Scientist: What surface does this 91-residue minibinder cover on its target, a bacterial HicB-like antitoxin domain protein?

The target sequence is MRDLRQYPFEIHPLSDDDGGGYLISFPDFSECISDGETVEEAIQNGQDALAETIAALESIGQPVPEPGSGGDYSGKFIQRVPKSLHARLAARAKQEGVSMNSLVISFLSESLGKRETA

The starting binder is SRRFKNPLEAFAVLLEAYEEYVDALLEGRNRKVRREEYAAVAKEILEQFGDELSDEQREFLREQLRRAEKGRPPKKGFPSILRFIPELESQ

Here is the predicted structure of the unmutated complex.
Amino acid sequence: MRDLRQYPFEIHPLSDDDGGGYLISFPDFSECISDGETVEEAIQNGQDALAETIAALESIGQPVPEPGSGGDYSGKFIQRVPKSLHARLAARAKQEGVSMNSLVISFLSESLGKRETA
Amino acid sequence: SRRFKNPLEAFAVLLEAYEEYVDALLEGRNRKVRREEYAAVAKEILEQFGDELSDEQREFLREQLRRAEKGRPPKKGFPSILRFIPELESQ
Repeated sequence: MRDLRQYPFEIHPLSDDDGGGYLISFPDFSECISDGETVEEAIQNGQDALAETIAALESIGQPVPEPGSGGDYSGKFIQRVPKSLHARLAARAKQEGVSMNSLVISFLSESLGKRETA
Repeated sequence: SRRFKNPLEAFAVLLEAYEEYVDALLEGRNRKVRREEYAAVAKEILEQFGDELSDEQREFLREQLRRAEKGRPPKKGFPSILRFIPELESQ
């Protein structure tokens, strides 16, 4: 039995526009979140969500991240870019009718492919 | 003029919308837009496939809609959707 209390979590207050209360997230998992009216409730609901997420991953044969792993390769990262590059990406995304995120993924995938094959 | 061809495709789209909404919640921007998109997918699934879904699948979608109406984050979205996908494949 995993000790769910060993998984780190983050708690952030939610504005009234977001229903109030507190959001809890688990950095070792990409999409494991919950919420509560109080911090204590958010933690309890978060542990329930965590237990169910672990059970779901196990049921489909997917690995369960270890505590403190940060999800290893979560598929998410934050990168600071020059303002001019940011503006170019936004303009190109608008021109193509896609999200800036989709455009960046396309460019990164292409670049990685070129370097692998030369 | 139906948005989805079958329930499995619809729940795959729901999972993508869920992931985008969680990203918005964690980043603190576009939360309302992503909430509305997630809710819209959940609503369309109920409207298009409600009679083909299990009671649990229908109630899950209704709960997502009720929470979205209150502006609240989705509850148990990831584990529920992951569990439902194999059930839909077997139908």

Colleague: A largely acidic one. The target's D18, E31, D35, E37 and E52 accompany hydrophobic patches at L14, L23 and I33, and at A56, L57 and I60. All structures and outcomes here are predictions from modeled complexes, not measurements.

Scientist: The first round changes G to K at position 71, a binder loop residue that grazes the target's D17, D18 and G19. What happens?

Colleague: It ranks higher and is carried forward. K71 rests against D17 and D18, where a long, positive side chain probably suits the acidic loop.

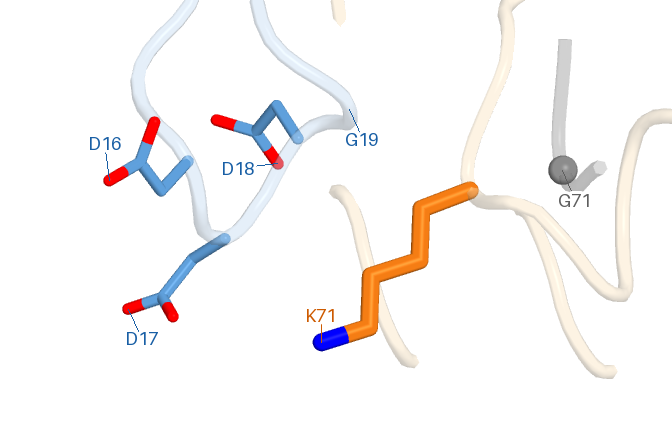
G to K at position 71 near target D16, D17, D18 and G19, with the old residue gray, the new orange and the target's blue. Only one of the repeated predictions is pictured each time, with dashes for its possible hydrogen bonds; a bond that most other predictions lack is treated as absent in the text.

Scientist: And F to L at position 78, in helix 4, where the ring contacts target E31, T53 and L57?

Colleague: It ties with the best design so far and is not kept. The binder shifts, and L78 meets target C32 and T53, suggesting a smaller hydrophobe can serve.

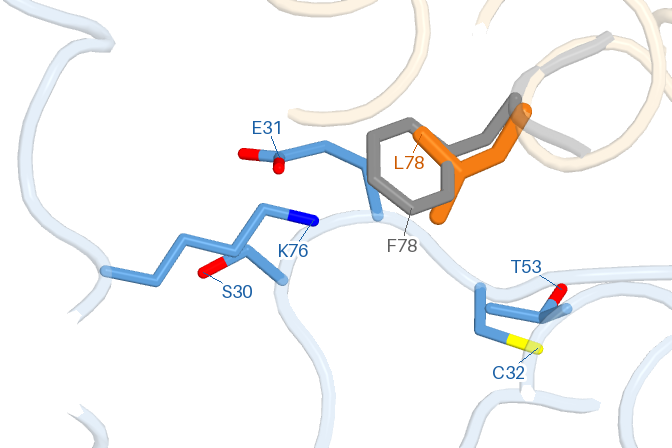
F to L at position 78 near target E31, C32 and T53, with the old binder overlaid on the new pose.

Scientist: Binder L26, in helix 1, skims target L23, S25 and S30. What about L to Y there?

Colleague: That is predicted to be deleterious. Tyrosine contacts target S25 and I33 and hydrogen-bonds to the backbone of F26, F29 and C32. However, the binder moves and loses contacts elsewhere, perhaps the price of accommodating the ring.

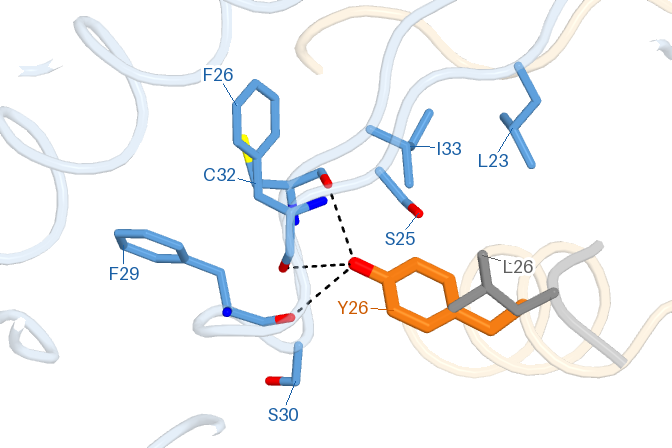
L to Y at position 26 near target S25, F26, F29, C32 and I33.

Scientist: Take E to K at position 16 with P to V at position 74. The helix 1 glutamate has no steady partner; the loop proline lies against target I33.

Colleague: The pair ranks lower. K16 finds no partner, V74 only brushes I33, and binder Y18 loses its hydrogen bond to the target's E31 backbone. Losing proline may loosen the loop, but neither mutation is isolated.

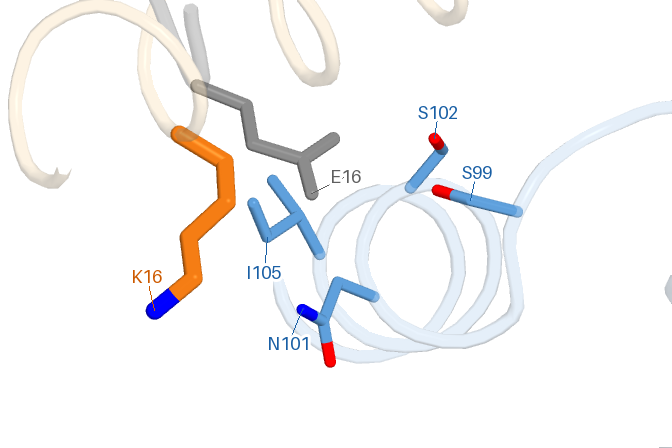
E to K at position 16 near target S99 and N101.

Scientist: The binder's loop residue R72 forms salt bridges with target D35 and E37. How does R to I fare there?

Colleague: It ranks far lower. The binder shifts, and I72 merely grazes target D18 and G19. The likely cost is losing charge pairing on an acidic surface.

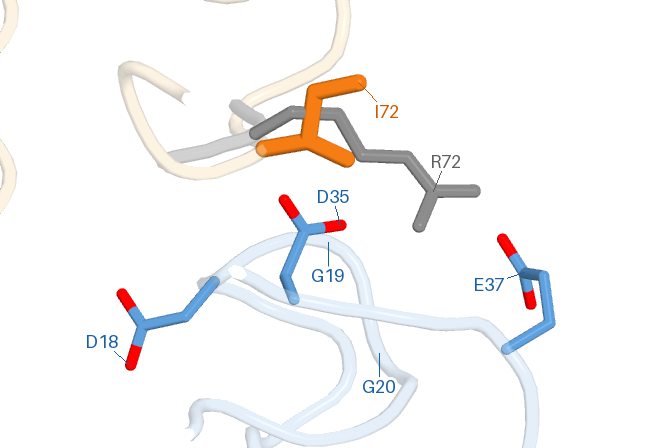
R to I at position 72 near target D18, G19, D35 and E37.

Scientist: What of K to Q at position 76 with F to Y at position 78? The loop lysine pairs with target E52, and the ring touches E31, T53 and L57.

Colleague: Together they are predicted to be neutral. Q76 hardly reaches E52, while Y78 retains E31 and T53. That salt bridge appears dispensable.

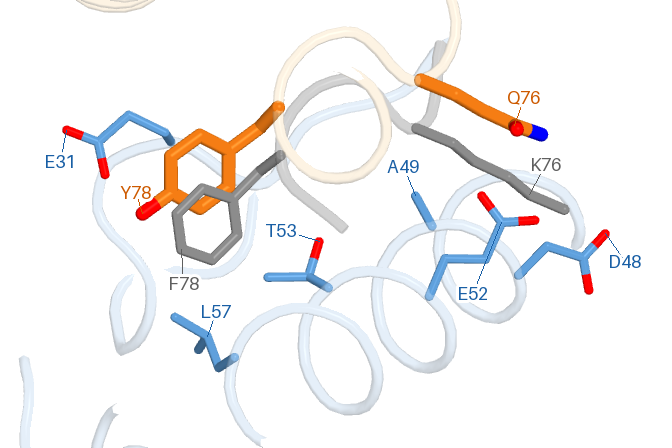
K to Q at position 76 and F to Y at position 78 near target E31, E52 and T53.

Scientist: Suppose E to Q at position 16, which lacks a partner, accompanies K to D at position 76, which pairs with target E52?

Colleague: The ranking is about the same. Q16 stays unengaged, and D76 puts a negative charge near E52. The contacts don't explain why that is tolerated.

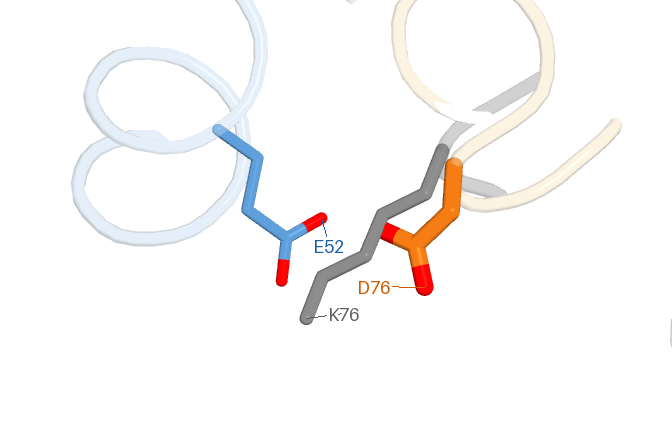
K to D at position 76 near target E52, with the old binder overlaid on the new pose.

Scientist: And R to Q at position 2, a loop residue without lasting target contact?

Colleague: It is predicted to be neutral. Glutamine makes no steady contact either, presumably because it sits outside the interface.

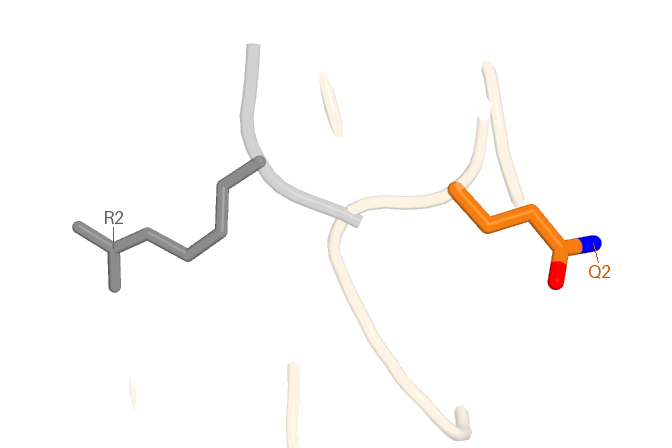
R to Q at position 2, with the old binder overlaid on the new pose and no target residue nearby.

Scientist: This round combines P to W at position 73 and P to T at position 79. The loop's P73 nestles against target L14, L23 and D35; P79, in helix 4, against E52 and T53.

Colleague: They are predicted to destabilize the complex greatly. W73 contacts target I33, S34 and D35 and hydrogen-bonds to the I33 backbone, while T79 meets E52 and A56. The binder repositions, and its Y18 leaves target E31. Added bulk or lost rigidity could be responsible, through either mutation.

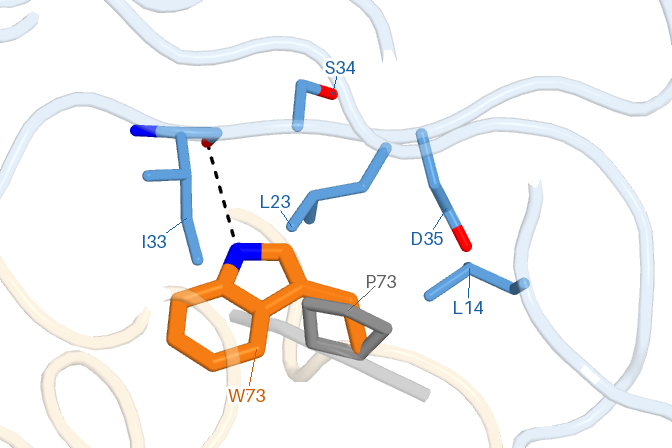
P to W at position 73 near target L14, L23, I33, S34 and D35.

Scientist: What about L to K at position 25, in helix 1, which lightly touches target L23 and I33?

Colleague: It ranks lower. K25 hydrogen-bonds to the target's D18 backbone, but binder P74 loses contact with I33. A charge may fit poorly beside this hydrophobic patch.

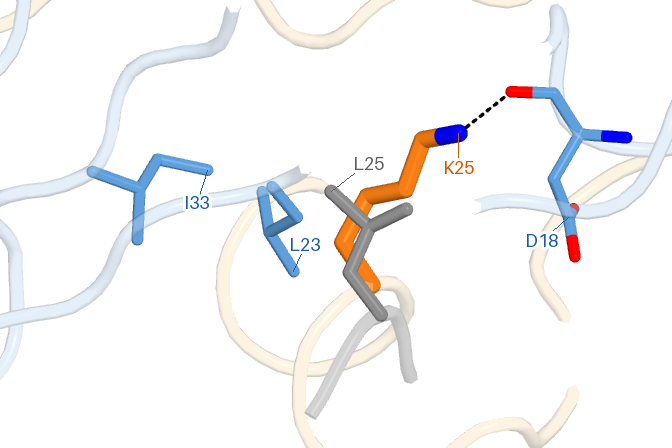
L to K at position 25 near target D18, L23 and I33.

Scientist: Returning to the proline against target L14, L23 and D35, what does P to R at position 73 do alone?

Colleague: It is predicted to be deleterious. R73 contacts target L14 and I33, pairs with D35 and hydrogen-bonds to the D18 backbone. Yet the binder shifts, and its K71, R72 and P74 all lose contacts. Proline's compact, rigid shape probably positions those neighbors.

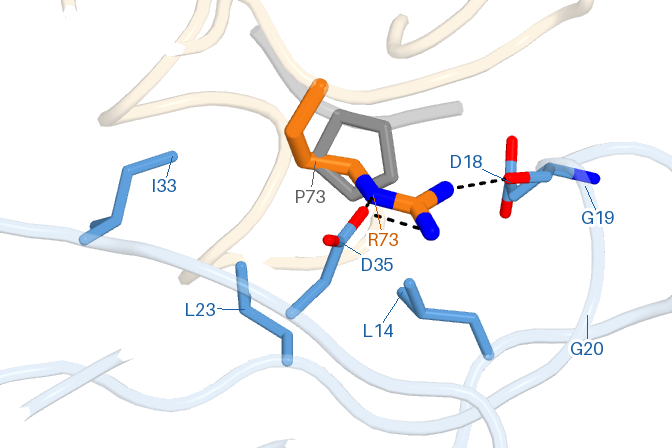
P to R at position 73 near target L14, D18, I33 and D35.

Scientist: And E to T at position 16, where glutamate has no steady contact?

Colleague: The design holds its rank. Threonine is equally unengaged, which probably explains it.

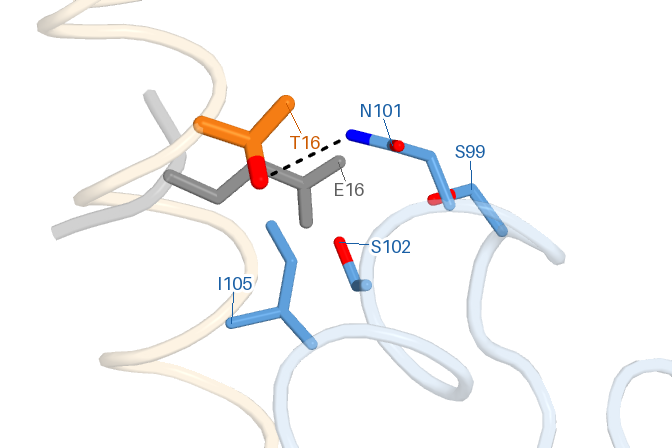
E to T at position 16 near target S99 and N101.

Scientist: How about E to D at position 16, replacing that same unpartnered glutamate?

Colleague: The predicted effect is neutral. The aspartate hydrogen-bonds to target N101, apparently with little net benefit.

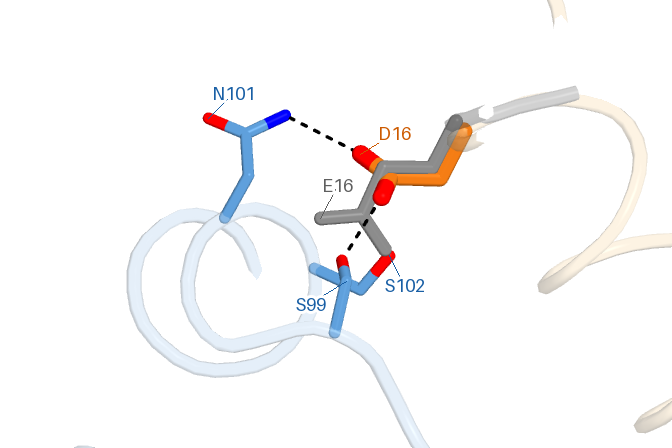
E to D at position 16 near target S99, N101 and S102.

Scientist: What follows from R to P at position 72, where arginine bridges to target D35 and E37?

Colleague: It is predicted to destabilize the complex. P72 just brushes target D18. Like isoleucine, it cannot form salt bridges, again suggesting that charge matters here.

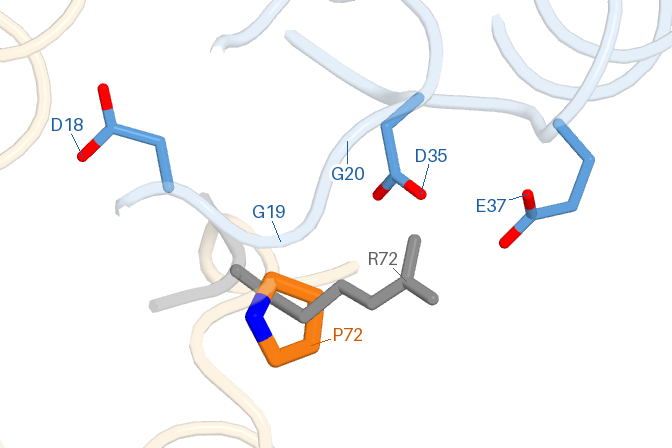
R to P at position 72 near target D18, D35 and E37.

Scientist: Consider K to L at position 70 with R to K at position 72. K70, in helix 3, grazes target G19, while R72 pairs with D35 and E37.

Colleague: That ranks level with the best design so far. L70 still grazes G19; K72 keeps the E37 salt bridge and hydrogen-bonds to the G19 backbone. Another positive side chain seems able to replace arginine.

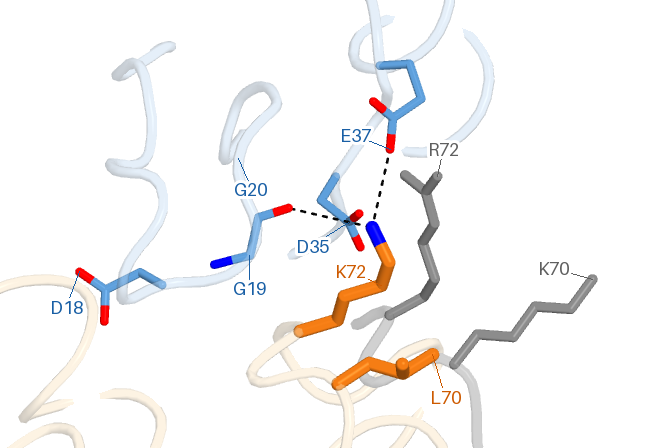
K to L at position 70 and R to K at position 72 near target G19, D35 and E37.

Scientist: And D to W at position 23, in helix 1? In the best design so far, it has no steady target contact.

Colleague: The ranking hardly moves. Tryptophan leans on the target's K76, seemingly adding little.

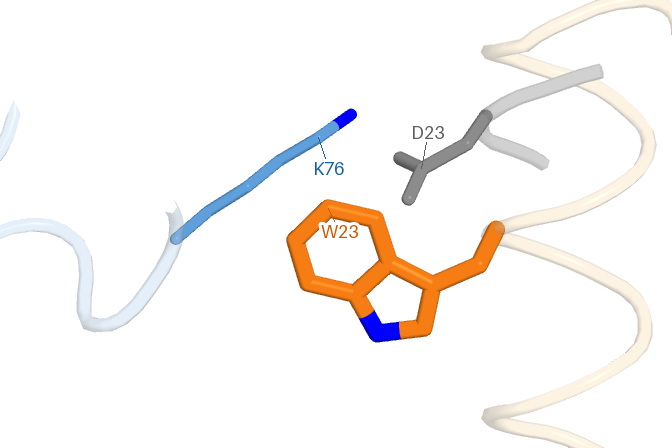
D to W at position 23 near target K76.

Scientist: What about E to R at position 19 with P to S at position 86? E19, in helix 1, touches the like-charged target E31; P86, in helix 4, contacts target I60.

Colleague: The pair is predicted to be beneficial, and both are kept. R19 forms a salt bridge with E31, while S86 scarcely reaches I60. Turning repulsion into attraction is a plausible reason, though the mutations' effects are not separated.

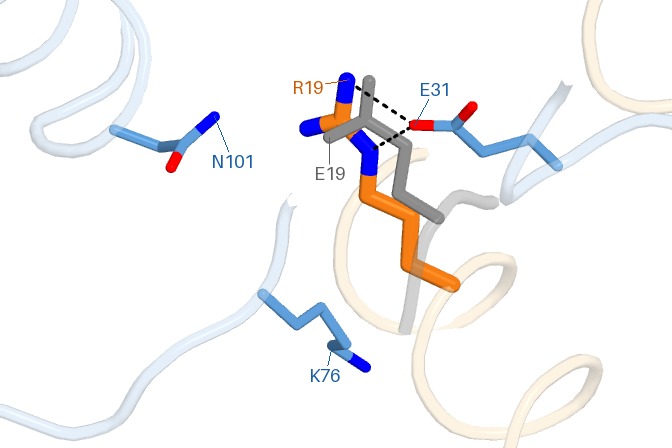
E to R at position 19 near target E31, K76 and N101.

Scientist: Which design is best overall?

Colleague: The one with G to K at position 71, E to R at position 19 and P to S at position 86. It ranks far higher than the start, with a confidently predicted interface.

Its sequence is SRRFKNPLEAFAVLLEAYREYVDALLEGRNRKVRREEYAAVAKEILEQFGDELSDEQREFLREQLRRAEKKRPPKKGFPSILRFISELESQ

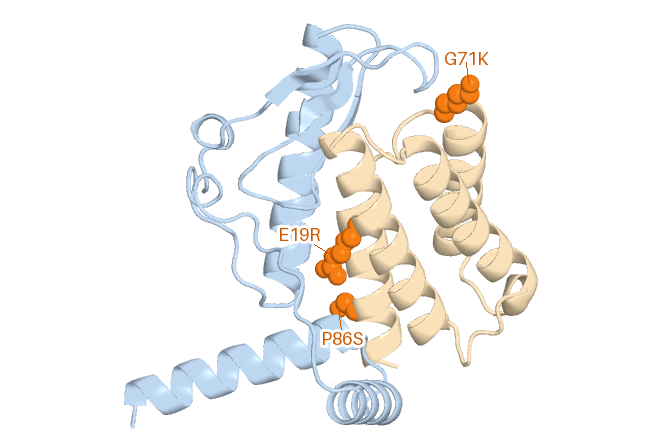
The final complex, with the target pale blue, the binder pale orange and mutated side chains as orange spheres.

Scientist: So what does this target want from a binder?

Colleague: The predictions favor positive side chains facing its acids: lysine at binder position 71, arginine or lysine at 72, and probably arginine at 19. Binder Y18, V22, R31, R67 and L82 also carry the modeled interface, though none is varied. Proline is favored at 73, and possibly at 74 and 79. Position 78 accepts leucine or an aromatic ring, and 76 seems permissive. The predictions disfavor uncharged residues at 72, lysine at 25, and bulky replacements at 26 or 73, where new contacts come with losses elsewhere.